The target is a YdhG-like domain-containing protein from Flavobacteriia, possibly one domain of it: MANPKARNTVEYISFSPKWESHFNAIHKVLQNTELEETIKWGAPCYTFKGKNLIGMVGFKNHCAVWFHKGALLKDDNDILINAQPGKTQMLRQIRYTENETVDTQLLENYISETIENEKG

The starting binder is a nanobody: QVQLVESGGGLVQAGGSLRLSCAASGIIFSEFNMAWYRQDPGKQRALVARIYRAGRIYYDDSVKGRFTISRDNAKNTVHLQMNSLKPEDTAVYYCNALSREYDLNYWGQGTQVTVSS

Predicted starting complex, target first:
Amino acid sequence: MANPKARNTVEYISFSPKWESHFNAIHKVLQNTELEETIKWGAPCYTFKGKNLIGMVGFKNHCAVWFHKGALLKDDNDILINAQPGKTQMLRQIRYTENETVDTQLLENYISETIENEKG
Amino acid sequence: QVQLVESGGGLVQAGGSLRLSCAASGIIFSEFNMAWYRQDPGKQRALVARIYRAGRIYYDDSVKGRFTISRDNAKNTVHLQMNSLKPEDTAVYYCNALSREYDLNYWGQGTQVTVSS
């Protein structure tokens, strides 16, 4: 049987029980923003005025919050990863392992910064 | 020639305290996020606490209020003050130095902490 693709964030989280608590915390922070929620590339994507800005996705050994313009973030604490060096100039991620709790205040700060960068 | 040397482990009764220290050499210490991990028998290493280079601190929920991480950039040391110890805190504790900017990840040899009931 083919693995069904999620149609929305709640359904996506239900398909990823390993990351449920992480995704719920991340989604809750994003729900308190002006970003529009959708599904792109099989995972939650949050847009600002139609532009992809933030995504979240689960993998075998970690989950991640993707910042489509992550290179513009100050990142004083050096937490952003460039998972695709040489392929994109802007894409960055914060990773969480199974034994980490999402630092929601830190995440909130990064999300607020990237939204502010988009406001002109 | 990067070295992370842990000290301060040992045997302690439940409710007691230990202070772990990690001395770093061969790195620009202020550029690294420093962490303590622990490894229970038969399990993977788990993050206990991290202190980021800009000063932000993370604690695993199981140790919040009992453990305190700190760093001294002048002495190239990171510490873990472990109070109100429980038998489930028994593990090998590892010092970790991480730089995402330079793609560097270093580990110490570990120090045993044993908490008797």
């Amino acid at each position: 049987m083919a693995n069904p693709k999620a149609r929305n964030t709640v359904e996506y989280i239900s398909f990823s029980p390993k990351w449920e608590s992480h995704f719920n915390a991340i989604h809750k922070v994003l729900q308190n923003t002006e970003l529009e929620e959708t599904i792109k590339w099989g995972a939650p994507c949050y847009t600002f005025k139609g532009k992809n800005l933030i995504g979240m996705v689960g993998f075998k050994n970690h989950c991640a919050v993707w910042f489509h313009k992550g290179a513009l973030l100050k990142d004083d604490n050096d937490i952003l990863i460039n998972a695709q060096p040489g392929k994109t100039q802007m894409l960055r991620q914060i990773r969480y392992t199974e034994n980490e709790t999402v630092d929601t205040q830190l995440l909130e700060n990064y999300i607020s910064e990237t939204i502010e960068n988009e406001k002109g | 020639q990067v070295q992370l040397v842990e000290s301060g482990g040992g045997l302690v009764q439940a409710g007691g305290s230990l202070r772990l220290s990690c001395a770093a050499s061969g790195i620009i210490f202020s550029e690294f996020n420093m962490a303590w991990y622990r490894q229970d028998p038969g399990k993977q290493r788990a993050l206990v606490a991290r202190i980021y280079r800009a000063g932000r601190i993370y604690y695993d929920d199981s140790v919040k209020g009992r453990f305190t991480i700190s760093r001294d950039n002048a002495k190239n040391t990171v510490h873990l003050q472990m109070n109100s110890l429980k038998p489930e805190d028994t593990a090998v504790y590892y010092c970790n130095a991480l730089s995402r900017e330079y793609d560097l990840n270093y580990w110490g040899q570990g120090t045993q902490v044993t908490v008797s009931s």

Residues are numbered sequentially along each chain, not by an antibody scheme. The site comprises two target loops, Asp75 to Ile81 and Asn99 to Asp103, both rich in acidic residues, plus the helical residues Gln105 and Leu106. All structures and outcomes here are computed, not measured. Each round edits the current lead, initially the starting nanobody.

## Round 1: Position 100

What does Arg100→Met do in the binder's CDR3? The variant ranks far lower. Arginine lies against the target's Asp78, Ile79 and Ile81, and its backbone hydrogen-bonds to Asp78. Methionine is long and flexible too, but yields no reliable placement, perhaps because this acidic loop favors a positive charge.

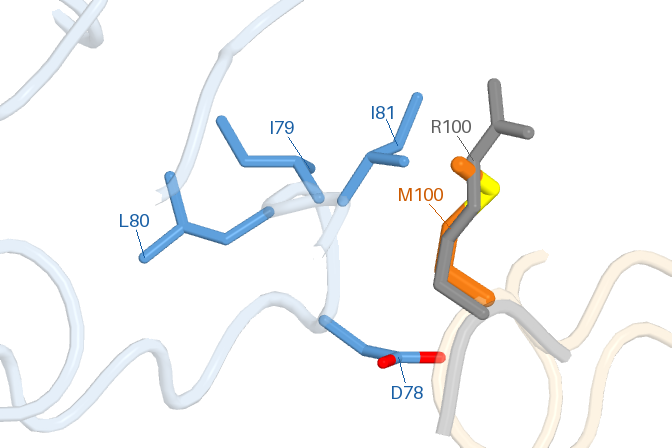
Arg100→Met beside the target's Asp78 to Ile81, with the old side chain gray, the new one orange and target residues blue. Each close-up shows one of several predicted models, with close polar atoms joined by dashes; the text goes by what most predictions agree on, which may be fewer bonds.

## Round 2: Position 58

How does Tyr58→Asn fare in CDR2? It ranks about level and is not kept. Tyrosine touches the target's Glu100 and hydrogen-bonds to the Thr101 backbone, whereas asparagine rests against Asp103. New contacts may compensate: the binder's Gln44, Tyr52 and Arg56 reach the target's Asn99, Leu106 and Gln105, respectively.

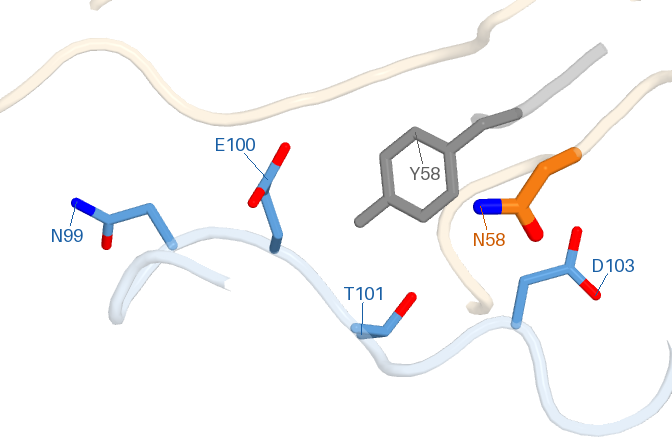
Tyr58→Asn with the target's Asn99, Glu100, Thr101 and Asp103.

## Round 3: Position 33

What follows from Asn33→Leu in CDR1? The design ranks far lower. Asparagine hydrogen-bonds to the target's backbone at Asn77 and Asp78. Leucine is similar in size but cannot form those bonds, which plausibly explains why the modelled complex becomes uncertain.

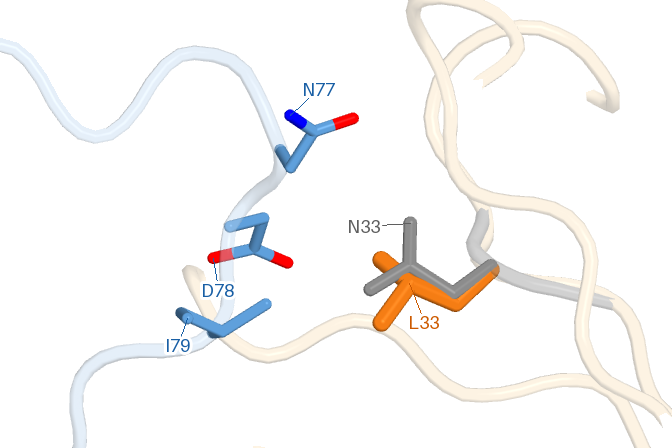
Asn33→Leu, laid onto the earlier design's pose, with the target's Asn77, Asp78 and Ile79.

## Round 4: Position 52

What is the effect of Tyr52→Phe in CDR2? It ranks far below the current lead. Tyrosine nestles against the target's Asn77 and Ile79, while phenylalanine leaves the binder's position unsettled. The missing hydroxyl appears to matter, though the contacts do not show why.

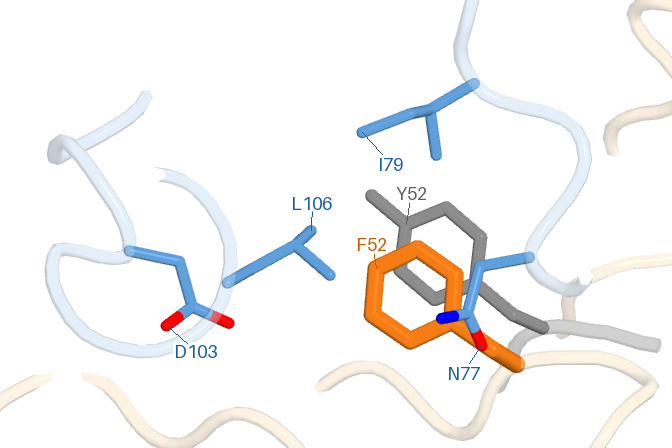
Tyr52→Phe with the target's Asn77, Ile79, Asp103 and Leu106.

## Round 5: Position 100

How does Arg100→Tyr compare? Far lower is where it ranks. Tyrosine keeps the backbone bond to the target's Asp78 and the packing against Asp78, Ile79 and Ile81, and the binder's Tyr58 gains contact with Asp103. Contacts do not explain the drop, but lost positive charge would fit both this edit and methionine.

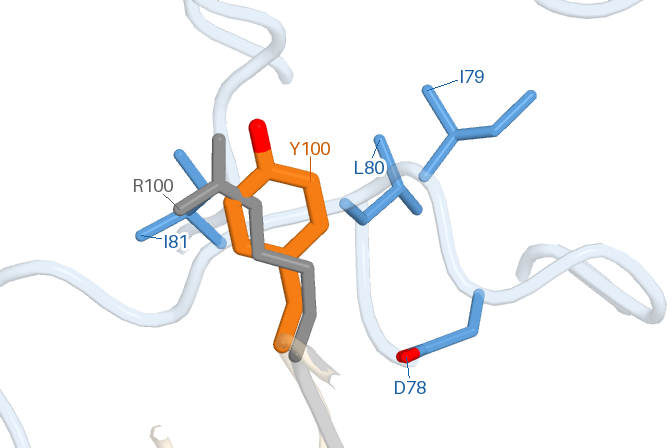
Arg100→Tyr with the target's Asp78, Ile79, Leu80 and Ile81.

## Round 6: Position 101

What comes of reversing a CDR3 charge with Glu101→Arg? The rank scarcely moves, and glutamate stays. The edit removes a like-charge approach to the target's Asp78 and preserves the backbone bond to it. The binder's Arg56 and Tyr58 also gain contacts with the target's Gln105 and Thr101. The backbone probably matters more here than the charge.

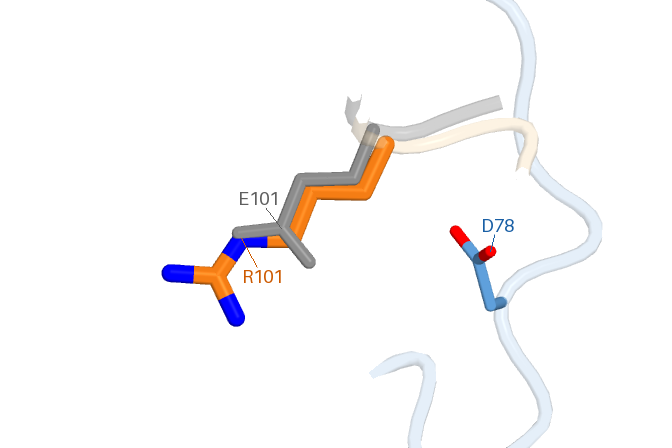
Glu101→Arg with the target's Asp78.

## Round 7: Position 52

Where does Tyr52→Asn leave the design? It ranks far lower, and no dependable complex emerges. Asparagine is polar but lacks the broad ring that covers the target's Asn77 and Ile79, so polarity alone seems insufficient.

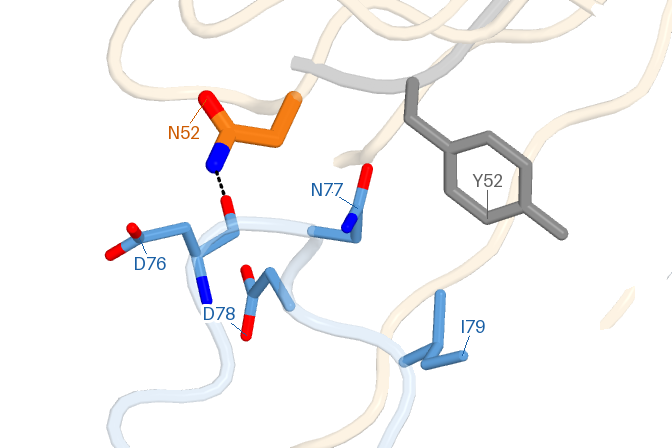
Tyr52→Asn with the target's Asp76 to Ile79.

## Round 8: Position 52

And Tyr52→Ile? This variant also ranks far lower. Branched, nonpolar isoleucine replaces the ring against the target's Asn77 and Ile79, and the binder cannot be placed with confidence. The three substitutions together suggest that both ring and hydroxyl are needed.

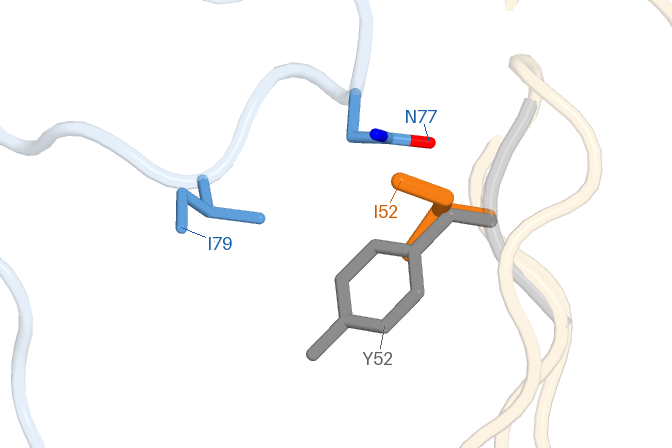
Tyr52→Ile, laid onto the earlier design's pose, with the target's Asn77 and Ile79.

## Round 9: Position 56

What happens with Arg56→His in CDR2? The design ranks higher and becomes the current lead. Arginine forms a salt bridge with the target's Asp103 and touches Leu106. Histidine hydrogen-bonds to Asp103 and packs against both. The binder's Tyr58 also gains a hydrogen bond to the target's Thr101 and contact with Asp103. A compact polar ring may fit more snugly, outweighing the lost salt bridge.

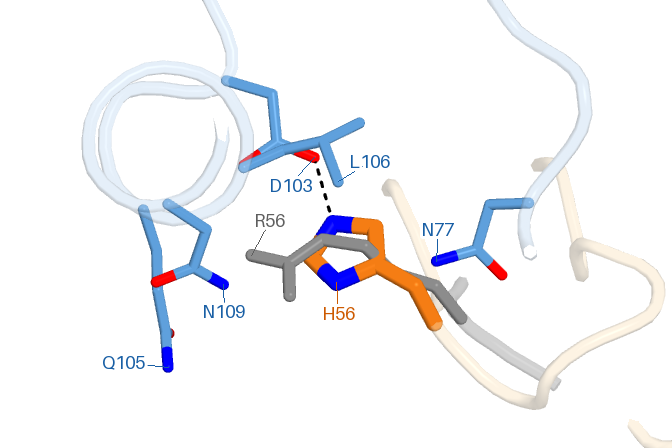
Arg56→His with the target's Asn77, Asp103, Gln105, Leu106 and Asn109.

## Round 10: Position 54

How does Ala54→Ile turn out in CDR2? It ranks lower. Both residues touch the target's Asp76 and Asn77, but only alanine makes a backbone hydrogen bond to Asn77. The extra bulk likely pushes the two loops out of bonding position.

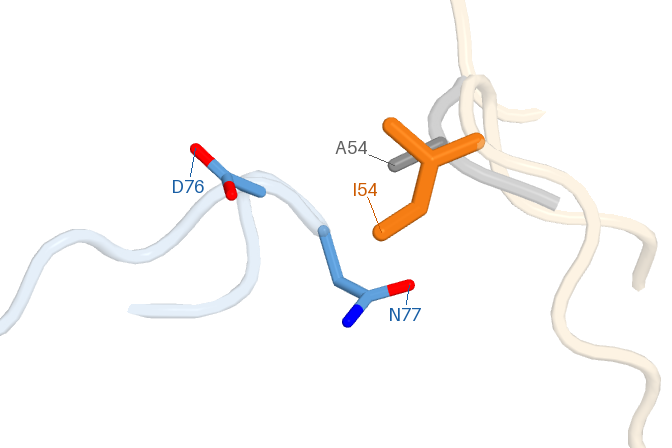
Ala54→Ile with the target's Asp76 and Asn77.

## Round 11: Position 33

What does Asn33→Leu do with His56 in place? Again it ranks far lower, without a trustworthy pose. His56 apparently cannot make up for losing asparagine's bonds to the target's backbone at Asn77 and Asp78.

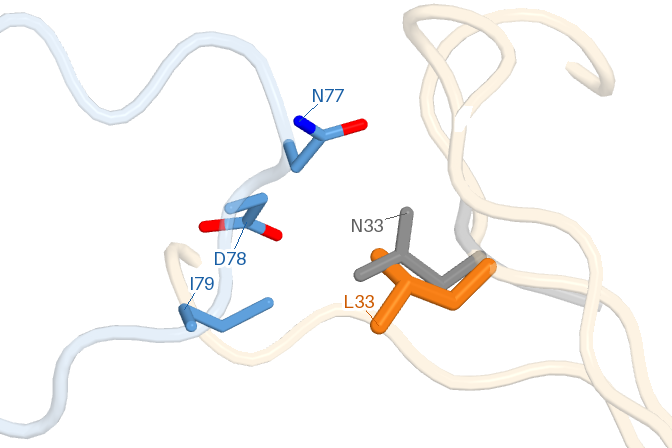
Asn33→Leu with the target's Asn77, Asp78 and Ile79.

## Round 12: Position 99

What about Ser99→Asn in CDR3? The result ranks below the current lead. Either residue only grazes the target's Asp78, but the neighboring binder residue Arg100 no longer packs against that aspartate. A larger side chain may shift CDR3.

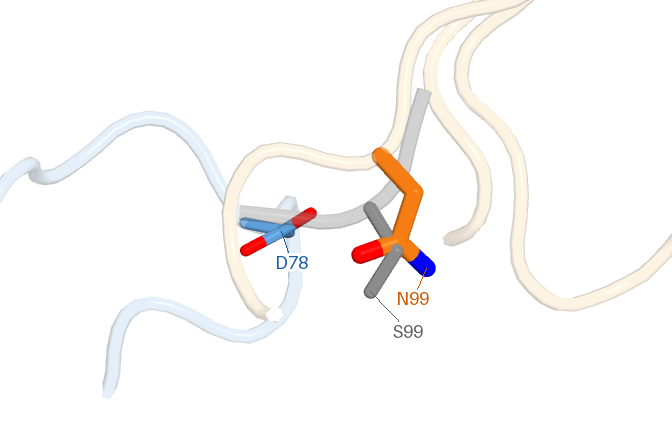
Ser99→Asn with the target's Asp78.

## Round 13: Position 33

How does Asn33→Trp perform? It ranks far lower. Tryptophan keeps a bond to the target's Asn77 backbone and leans on Asp78 and Ile79, while the binder's Gly55 gains a backbone bond to Asn77. However, position 33 loses its bond to Asp78, and the binder's Arg100 loses all contact with Asp78 and Ile79. The large ring seems to crowd it out.

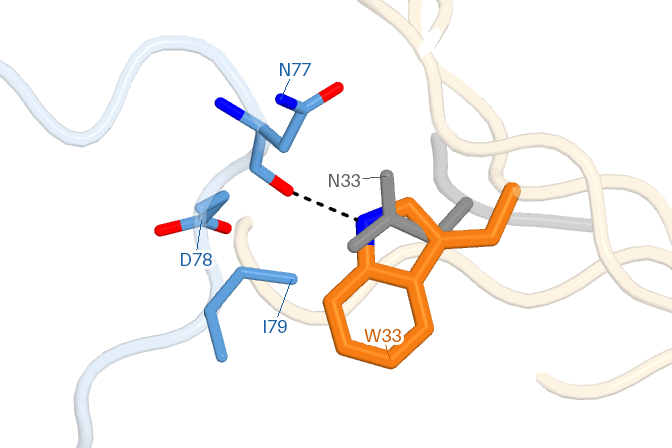
Asn33→Trp with the target's Asn77, Asp78 and Ile79.

## Round 14: Position 99

Where does Ser99→Glu land? It ranks far beneath the current lead. Serine hardly meets the target's Asp78, but glutamate brings a negative charge close to it, and the binder's Glu101 loses its backbone bond there. Repulsion probably compounds the size penalty suggested by asparagine.

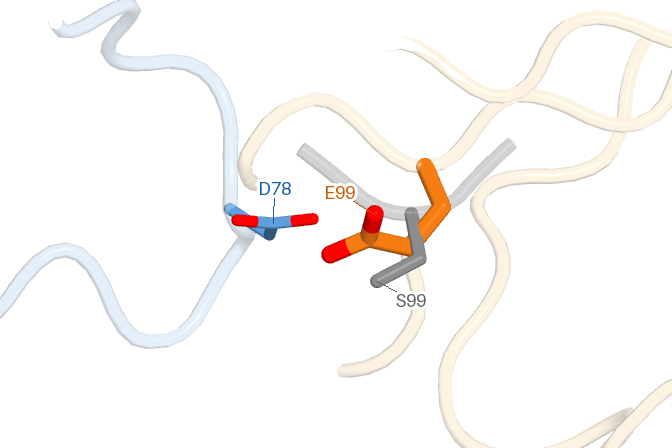
Ser99→Glu with the target's Asp78.

## Round 15: Position 58

What results from Tyr58→His? This edit ranks higher and is carried forward alongside His56. Like tyrosine, histidine hydrogen-bonds to the backbone and side chain of the target's Thr101 and rests against Asp103. These unchanged contacts do not explain the gain, though a smaller polar ring may sit more comfortably.

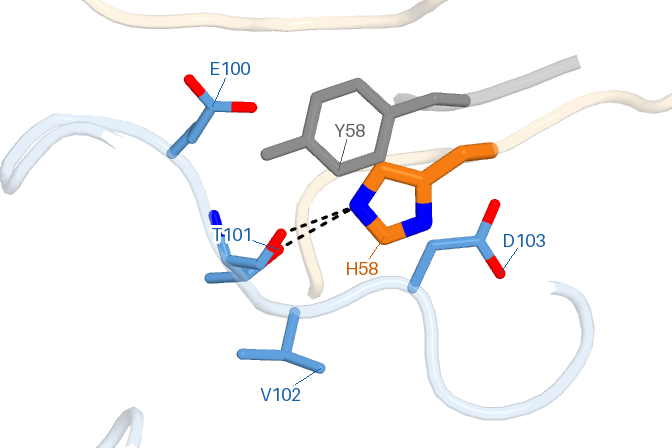
Tyr58→His with the target's Glu100 to Asp103.

## Round 16: Position 58

What does His58→Ile bring? The variant ranks far lower. Isoleucine still touches the target's Asp103 but loses both bonds to Thr101. The binder's Arg53 gains contact with the target's Asn77, yet its Gln44 and Leu47 lose hydrogen bonds to the target's Asn99, and its Tyr52 leaves Leu106. Since asparagine was tolerated earlier without bonding to Thr101, polarity itself may matter here.

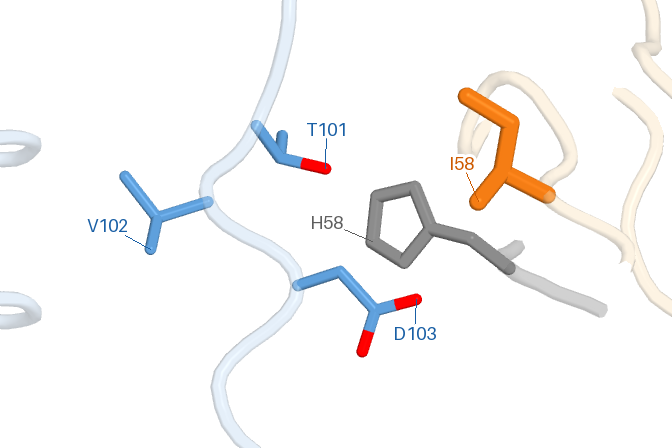
His58→Ile with the target's Thr101, Val102 and Asp103.

## What this target wants

The best design carries Arg56→His and Tyr58→His, ranks far higher than the start and has a confidently predicted interface: QVQLVESGGGLVQAGGSLRLSCAASGIIFSEFNMAWYRQDPGKQRALVARIYRAGHIHYDDSVKGRFTISRDNAKNTVHLQMNSLKPEDTAVYYCNALSREYDLNYWGQGTQVTVSS

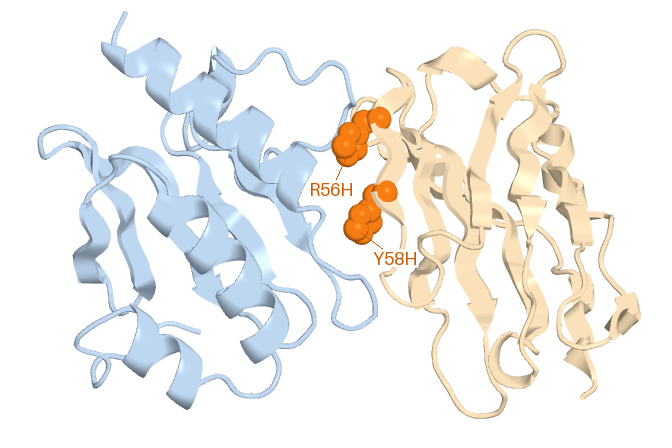
The whole final complex, with the target pale blue, the binder pale orange and side chains that differ from the start as orange spheres.

Against the target's Asp76 to Ile81 stretch, the predictions favor the original binder residues: Asn33 for backbone hydrogen bonds, Tyr52 with its ring and hydroxyl, and positively charged Arg100. Small residues are preferred at 54 and 99, while 101 accepts either glutamate or arginine.

Against the target's Thr101, Asp103 and Leu106, they favor histidine's compact, hydrogen-bonding ring at binder positions 56 and 58. In the final model, the binder's Gln44, Leu47 and Arg50 add support at the target's Asn99 and Glu100, and Arg53 at Asp76 and Asp78, though none of those four was edited.

The predictions argue against replacing the binder's Asn33, Tyr52 or Arg100, enlarging 54 or 99, placing an acid at 99, or putting a nonpolar, branched side chain at 58.